Q: The target is the hydrogenase maturation factor HypA from Moorella glycerini.

Target sequence: MNCMHELALMQGILDVVTKNAHSYGLRRITKIKLVIGKLRAVVPDSLEFCFTTLKEDIPLIAQGELEVEIKEIEGSCRRCSHQFLVEGYRFRCPQCECTDVDIVSGSELYVDYIEGD

Starting nanobody, numbered sequentially along the chain: QVQLQESGGGLVQAGGSLRLSCAASGNTLSKNDVGWYRQAPGKEREFVAGINLLGSTDYADSVKGRFTISRDNAKNTVYLQMNSLKPEDTAVYYCAVSRIDLGPDIGLKEYWGQGTQVTVSS

In silico complex, binder last:
Amino acid sequence: MNCMHELALMQGILDVVTKNAHSYGLRRITKIKLVIGKLRAVVPDSLEFCFTTLKEDIPLIAQGELEVEIKEIEGSCRRCSHQFLVEGYRFRCPQCECTDVDIVSGSELYVDYIEGD
Amino acid sequence: QVQLQESGGGLVQAGGSLRLSCAASGNTLSKNDVGWYRQAPGKEREFVAGINLLGSTDYADSVKGRFTISRDNAKNTVYLQMNSLKPEDTAVYYCAVSRIDLGPDIGLKEYWGQGTQVTVSS
């Protein structure tokens, strides 16, 4: 796995965050909080490396920090409605053994918030 | 997914007060733009009050001086204090938060609660 996927993602994030921050008249961004579900298969260390590299060329963010929250995969059984944590990518209800499961958490990909002044 | 929960609506006589609450998990409301909107039967949804990520507030002319938006960061909750209520304030009140989504269409998106009914009797 290489950083090219995370690099493209981080560039997109910084473009949108920069535009959003300018609309508020922020002079600098001090933190960006991301929420990423495990199903997105993003490597947090690679994402952090990409952030550190790209922010050097963006004065608005150069002193900023990145915080990443990883959301666990949660499923809901379509047969018995039991909600459970999905471990090891095994989409099987622990109550009734059914494999017909709705994913209710684990697909997130968003900027939770930014901080700045 | 953002899950917003409004509460505090109800029936009140003209001149009375109500305090609406909007709650969410995490820090979504404490660090983002949050707005209150309302929709009366047969009318379009309209802006009531907003608080941005810097804490600056804005109000619709019809509610200025009577309504106050505030935010409790520790509780990740936004409030709308409604004083001197008029029958014209009768509506379903909605909380909305603006957040940057990174899905197929990267951009600022609004997420809405289910609404809470406010009825002001004359």
């Amino acid at each position: 796995m290489n950083c090219m996927h995370e690099l493209a993602l981080m560039q997109g994030i910084l473009d949108v965050v920069t535009k959003n921050a300018h609309s508020y008249g922020l002079r600098r961004i001090t933190k960006i909080k991301l929420v990423i579900g495990k199903l997105r298969a993003v490597v947090p260390d690679s994402l952090e490396f990409c952030f550190t590299t790209l922010k050097e060329d963006i004065p608005l963010i150069a002193q900023g920090e990145l915080e990443v929250e990883i959301k666990e995969i949660e499923g809901s059984c379509r047969r018995c409605s039991h909600q459970f944590l999905v471990e090891g990518y095994r989409f099987r209800c622990p109550q009734c053994e059914c494999t017909d499961v709705d994913i209710v958490s684990g697909s997130e990909l968003y900027v939770d918030y930014i901080e700045g002044d | 997914q953002v899950q917003l929960q409004e509460s505090g609506g109800g029936l009140v006589q003209a001149g009375g007060s109500l305090r609406l609450s909007c709650a969410a998990s995490g820090n979504t409301l404490s660090k983002n733009d949050v707005g209150w909107y309302r929709q009366a039967p047969g009318k379009e949804r309209e802006f009531v009050a907003g608080i941005n990520l810097l804490g600056s507030t804005d109000y619709a002319d019809s509610v200025k001086g009577r309504f106050t938006i505030s935010r409790d960061n520790a509780k990740n909750t936004v409030y709308l204090q409604m004083n001197s209520l008029k029958p014209e304030d009768t509506a379903v009140y909605y909380c909305a938060v603006s957040r940057i989504d990174l899905g197929p269409d990267i951009g600022l998106k609004e997420y809405w609660g289910q609404g809470t009914q406010v009825t002001v009797s004359s």

A: All structures and outcomes here are computed predictions, with nothing measured in an assay.

Q: Judge the design with p.Lys31Tyr and p.Leu108His: does predicted binding drop?

A: No, it holds steady. In CDR1, Tyr31 gives up lysine's salt bridge to target Glu115, but keeps the packing against Tyr113 and Glu115 and adds Ile114. In CDR3, His108 hydrogen-bonds to target Asn20, which leucine only grazed, while binder Ile100 loses target Val17. Gains and losses may cancel, and the starting design remains the running best.

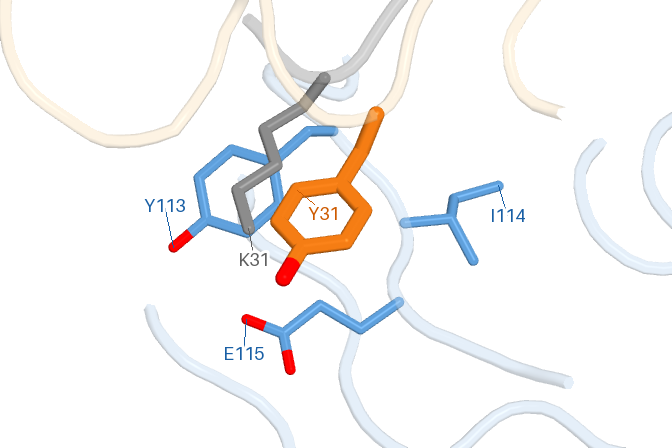
The p.Lys31Tyr edit beside target Tyr113, Ile114 and Glu115, with the old side chain gray, the new one orange and target residues blue. In every panel, a dashed line is a polar contact in that particular model; the text counts only contacts that most of the models share.

Q: Is this binder improved by p.Asn32Asp?

A: It appears not; predicted binding worsens. Asn32 in CDR1 hydrogen-bonds to the backbone of target Asp112, and with aspartate there is no reliable pose. Aspartate cannot donate a hydrogen bond as the amide can, and it brings negative charge near an acidic residue, either of which could explain the loss. Asn32 stays.

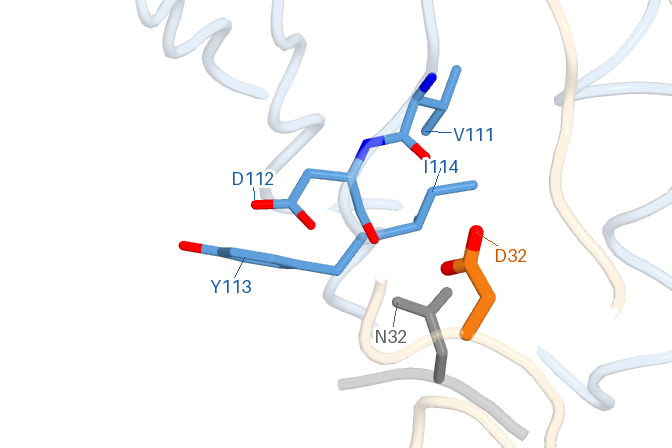
The p.Asn32Asp edit near target Val111, Asp112, Tyr113 and Ile114.

Q: Is the design with p.Ile100Ala and p.Asp101Trp a stronger binder?

A: No, it is predicted to be weaker, and its placement is uncertain. Ile100 in CDR3 lies against target Val16, Val17, Asn20 and Val111, and forms a backbone hydrogen bond with Val111. Alanine would leave much of that space empty. Asp101 only brushes target Leu109 and Tyr110, but a bulky tryptophan could also disturb the loop. Neither edit is kept.

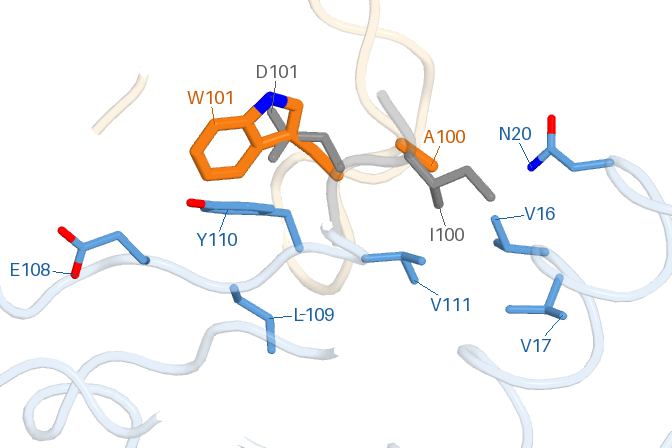
The p.Ile100Ala and p.Asp101Trp edits, with target Val16, Val17, Asn20 and Glu108 through Val111.

Q: How is binding affected by p.Gly103Tyr with p.Leu108Tyr?

A: Positively, by a large predicted margin. Gly103 in CDR3 hardly reaches target Leu109, whereas tyrosine rests against both Leu109 and Arg40; an aromatic ring suits both leucine and arginine's flat end. Tyr108 turns a glancing contact with target Asn20 into packing and a hydrogen bond. Elsewhere, binder Thr28 replaces Asn27 against target Tyr113, and Ile100 loses Val17. The edits share the credit, and this becomes the running best.

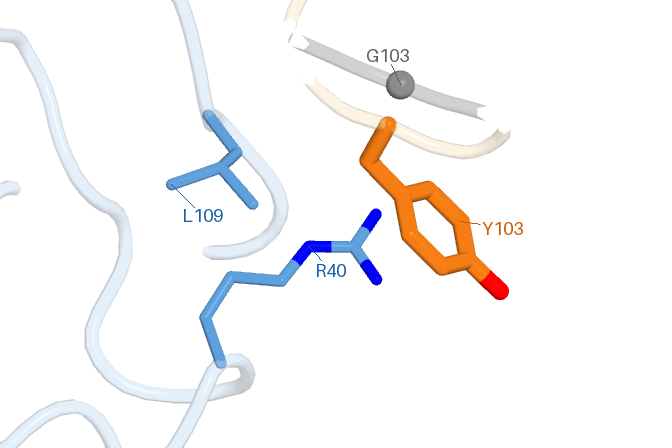
The p.Gly103Tyr edit beside target Arg40 and Leu109.

Q: Judge p.Lys31Ile together with p.Ile100Leu: does binding drop?

A: Yes, the prediction falls sharply, with no dependable pose. Isoleucine at 31 cannot form lysine's salt bridge to target Glu115. Leucine at 100 is as hydrophobic as isoleucine but branches farther from the backbone, so it may fit poorly among target Val16, Asn20 and Val111. Either could be responsible, and both edits are dropped.

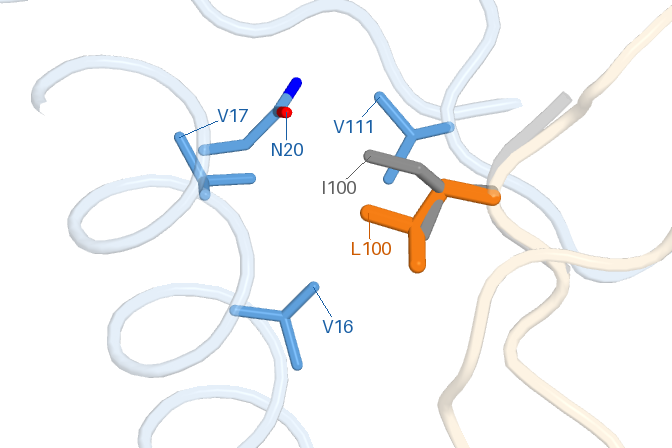
The p.Ile100Leu edit among target Val16, Val17, Asn20 and Val111.

Q: Is the binder improved by p.Arg99Tyr and p.Ile100Thr?

A: It appears not; predicted binding worsens greatly, and no convincing complex emerges. Arg99 in CDR3 lies against target Tyr110, and tyrosine changes both its shape and its charge. Threonine keeps isoleucine's branching but is smaller and puts a hydroxyl near the target's valines, probably a poor trade. The running best is unchanged.

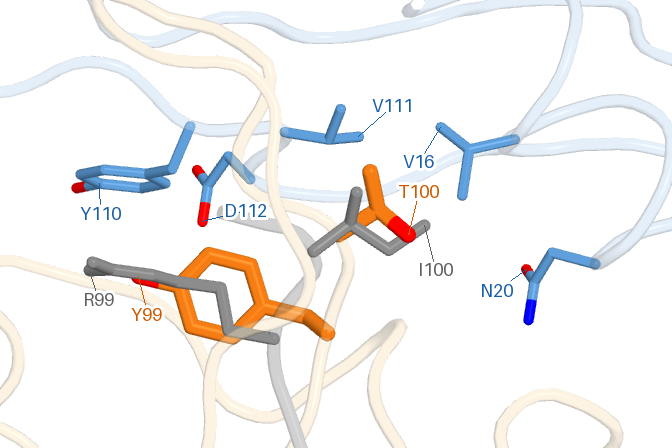
The p.Ile100Thr and p.Arg99Tyr edits laid onto the earlier design's pose, with target Val16, Asn20, Tyr110, Val111 and Asp112.

Q: Is the p.Ile106Leu design a stronger binder?

A: No, it is modelled as weaker. Ile106 in CDR3 sits against Gly12 and Val16 on a target helix, while leucine retains only Val16. Glycine's lack of a side chain leaves a shallow hollow, which isoleucine's shape seems to cover better. Ile106 stays.

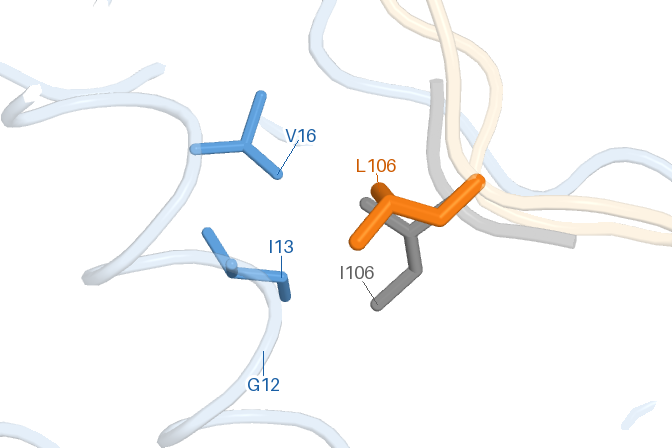
The p.Ile106Leu edit beside target Gly12, Ile13 and Val16.

Q: How is binding affected by p.Ile100Ala with p.Tyr108Gly?

A: Negatively, with a large predicted loss and no trustworthy pose. Alanine removes most of the side chain that meets target Val16, Asn20 and Val111. Glycine removes the tyrosine that packs against and hydrogen-bonds to Asn20. Together they probably leave this part of the helix poorly covered, and neither carries forward.

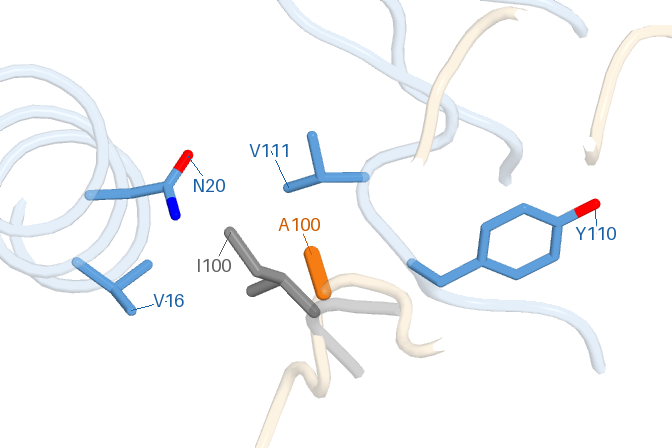
The p.Ile100Ala edit laid onto the earlier design's pose, with target Val16, Asn20, Tyr110 and Val111.

Q: Judge p.Ile100Lys alone: does binding drop?

A: Yes, it drops steeply in the prediction, which no longer settles on a pose. This time the loss belongs to position 100 alone. Lysine would bring a charge into the largely nonpolar site by target Val16 and Val111, where none of isoleucine's neighbours could neutralize it. Ile100 stays.

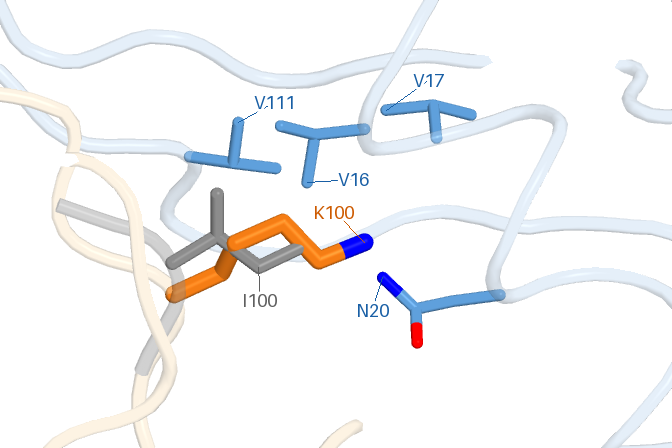
The p.Ile100Lys edit among target Val16, Val17, Asn20 and Val111.

Q: Is this binder improved by p.Asn27His?

A: It appears so; predicted binding strengthens. Both asparagine and histidine at this CDR1 position make only slight contact with target Asp112, so the contacts do not explain the gain. The design with His27 becomes the running best.

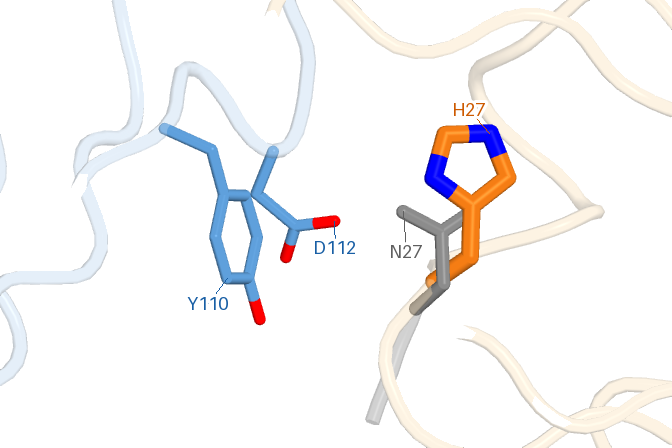
The p.Asn27His edit near target Tyr110 and Asp112.

Q: Is the design with p.Asp33Glu and p.Leu53Gly a stronger binder?

A: No, it is expected to be weaker. Asp33 in CDR1 and Leu53 in CDR2 both press against target Tyr24, and Asp33 also hydrogen-bonds to it. The longer glutamate keeps the hydrogen bond but loses the packing, and glycine makes no lasting contact. The tyrosine ring probably needs that cover. Both edits are discarded.

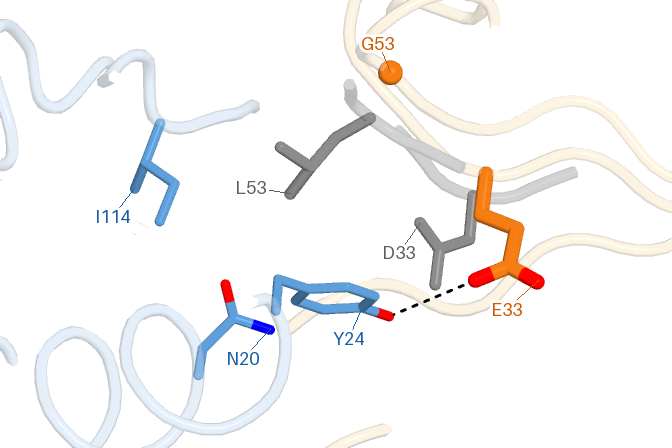
The p.Asp33Glu and p.Leu53Gly edits, with target Asn20, Tyr24 and Ile114.

Q: How is binding affected by p.Leu53Val with p.Arg99Asp?

A: Negatively; predicted binding is far weaker and the pose is uncertain. Valine may be too short to reach target Tyr24 as leucine does. Aspartate replaces the long, positive side chain lying against target Tyr110 with a short, negative one near an acidic stretch of the target. Their effects cannot be separated, and neither is kept.

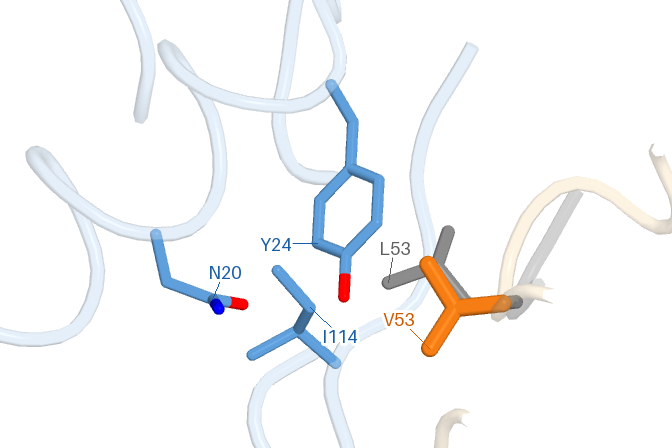
The p.Leu53Val edit laid onto the earlier design's pose, with target Asn20, Tyr24 and Ile114.

Q: Judge p.Thr28His together with p.Lys31Met: does binding drop?

A: Yes, the computed drop is large. Thr28 in CDR1 hydrogen-bonds to target Asp112 through both backbone and side chain, and packs against Tyr113. Histidine keeps hydrogen bonding to Asp112 but loses the backbone bond and the packing. Met31 has no steady contact, giving up Tyr113 and the Glu115 salt bridge. CDR1 seems to loosen its hold on this strand, and the running best stands.

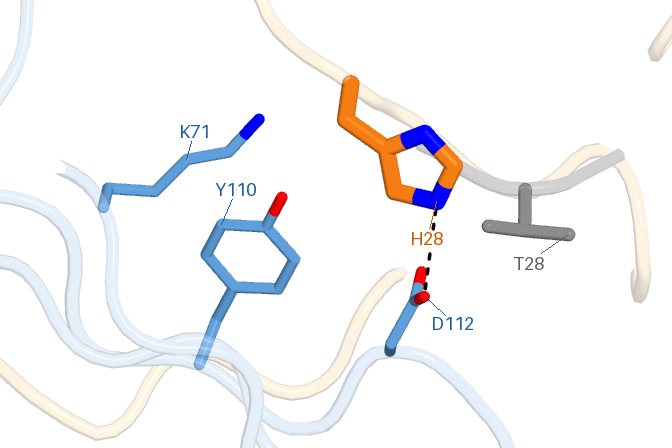
The p.Thr28His edit, with the old binder laid onto the new pose, near target Lys71, Tyr110 and Asp112.

Q: Is the binder improved by p.Tyr108Asn?

A: It appears not; predicted binding hardly changes. Asparagine keeps the hydrogen bond to target Asn20 without tyrosine's packing, and binder Lys31 loses its packing against Glu115. This suggests that a small polar side chain is enough at 108. The running best keeps Tyr108.

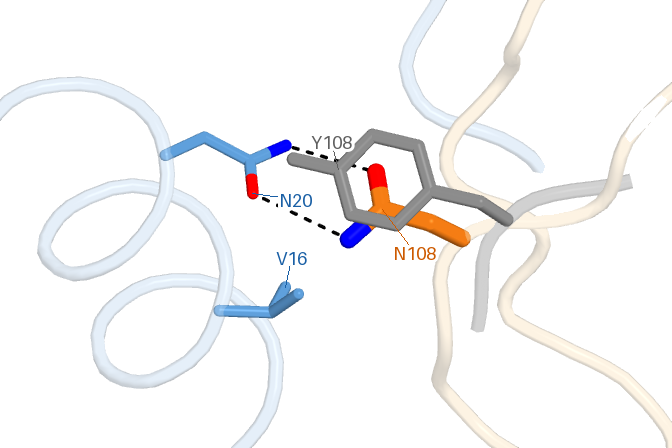
The p.Tyr108Asn edit beside target Val16 and Asn20.

Q: Is the design with p.Ser98Asp and p.Tyr108Asn a stronger binder?

A: Yes, it is predicted to be stronger. Asn108 again keeps only the hydrogen bond to target Asn20. Since that edit alone was neutral, the gain points to Asp98, at least alongside Asn108. Neither serine nor aspartate at this CDR3 position contacts the target steadily, so the effect may be indirect; binder Asn32 does gain packing against target Tyr113. Both edits enter the running best.

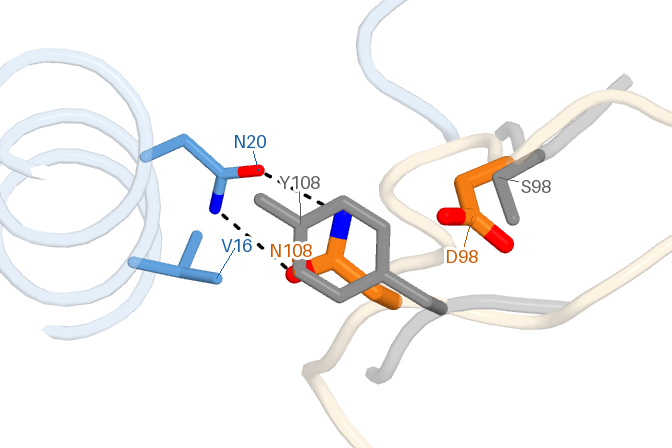
The p.Tyr108Asn and p.Ser98Asp edits, with target Val16 and Asn20.

Q: How is binding affected by p.Tyr103Gly with p.Asn108Leu?

A: Negatively, according to the prediction. These edits restore the starting residues. Gly103 loses target Arg40 and only skims Leu109, while Leu108 cannot hydrogen-bond to target Asn20 through its side chain. This supports the value of those contacts together, without showing which matters more. Tyr103 and Asn108 stay.

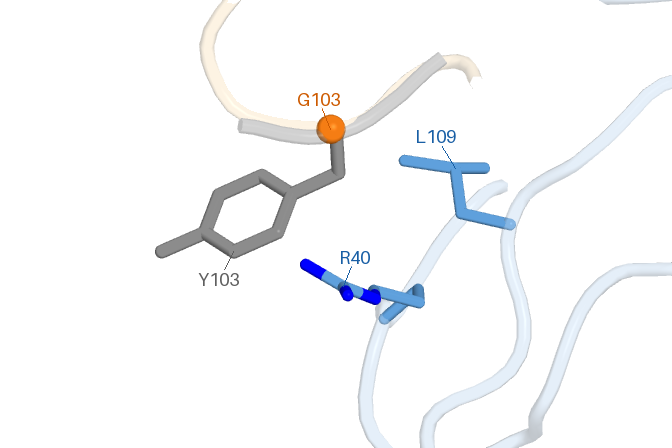
The p.Tyr103Gly edit beside target Arg40 and Leu109.

Q: Judge p.Leu102Met together with p.Ile106Phe: does binding drop?

A: Yes, it drops heavily in the model, and the pose shifts. Leu102 in CDR3 nestles among target Ile13, Leu109, Tyr110 and Val111. Methionine keeps Ile13, Leu109 and the backbone hydrogen bond to Leu109, but loses Tyr110 and Val111. Phe106 keeps target Gly12 and trades Val16 for Leu9. Both are still hydrophobic, so shape is the likely problem. Neither is kept.

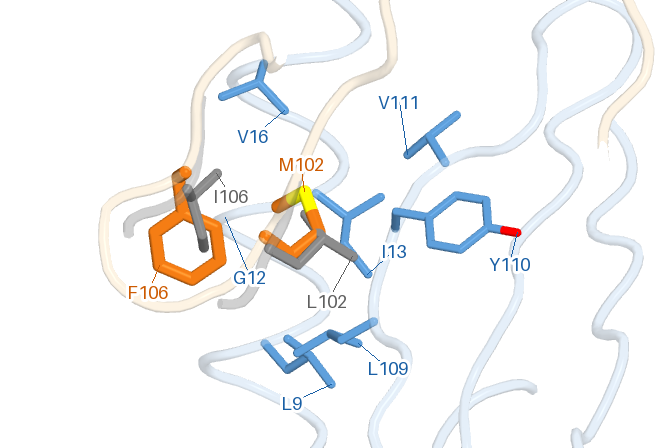
The p.Leu102Met and p.Ile106Phe edits, with target Leu9, Gly12, Ile13, Val16 and Leu109 through Val111.

Q: Is this binder improved by p.Asp101Ser and p.Tyr103Pro?

A: It appears not; predicted binding worsens greatly, with no reliable pose. Asp101 makes little contact with target Leu109 and Tyr110, though it may help shape the loop. Proline removes the aromatic ring against target Arg40 and Leu109, and could distort the backbone beside binder Leu102. Both edits are dropped.

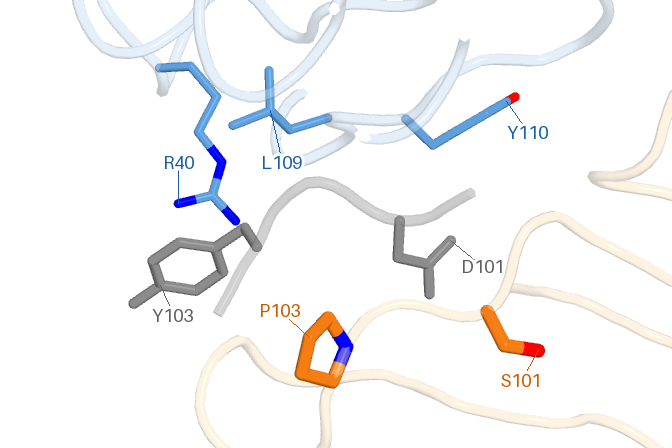
The p.Tyr103Pro and p.Asp101Ser edits laid onto the earlier design's pose, with target Arg40, Leu109 and Tyr110.

Q: Which design is best overall?

A: The one carrying p.Asn27His, p.Ser98Asp, p.Gly103Tyr and p.Leu108Asn relative to the start. It is predicted to bind far better, with a confidently modelled interface.

Final sequence: QVQLQESGGGLVQAGGSLRLSCAASGHTLSKNDVGWYRQAPGKEREFVAGINLLGSTDYADSVKGRFTISRDNAKNTVYLQMNSLKPEDTAVYYCAVDRIDLYPDIGNKEYWGQGTQVTVSS

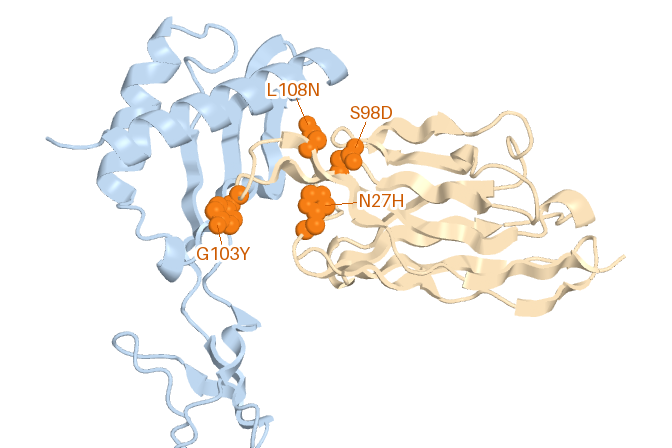
The final complex, with the target pale blue, the binder pale orange and side chains that differ from the start as orange spheres.

Q: What does this target want from a binder?

A: The predictions favor a CDR3 whose Ile100 and Leu102 form backbone hydrogen bonds with target Val111 and Leu109, while their branched, nonpolar side chains fit between that strand and the neighbouring helix. Binder Ile106 covers target Gly12 and Val16, and Arg99 lies against Tyr110. An aromatic residue at 103 against target Arg40 and Leu109 is favored together with a hydrogen-bonding side chain at 108 for Asn20.

In CDR1, they favor keeping Thr28 and Asn32 to hydrogen-bond with target Asp112, and Lys31 to pair with Glu115, although one design lost that salt bridge without a net cost. Binder Asp33 and Leu53 cover target Tyr24, and Leu54 meets Leu26. His27 and Asp98 appear to help for reasons their contacts leave unclear.

The predictions argue against lysine at 100, aspartate at 32 and even leucine at 106. Every design that replaced Ile100 fared worse, as did those replacing Leu53, Arg99 or Leu102, though mostly alongside other edits. At the nonpolar core, matching the shape seems to matter as much as staying hydrophobic.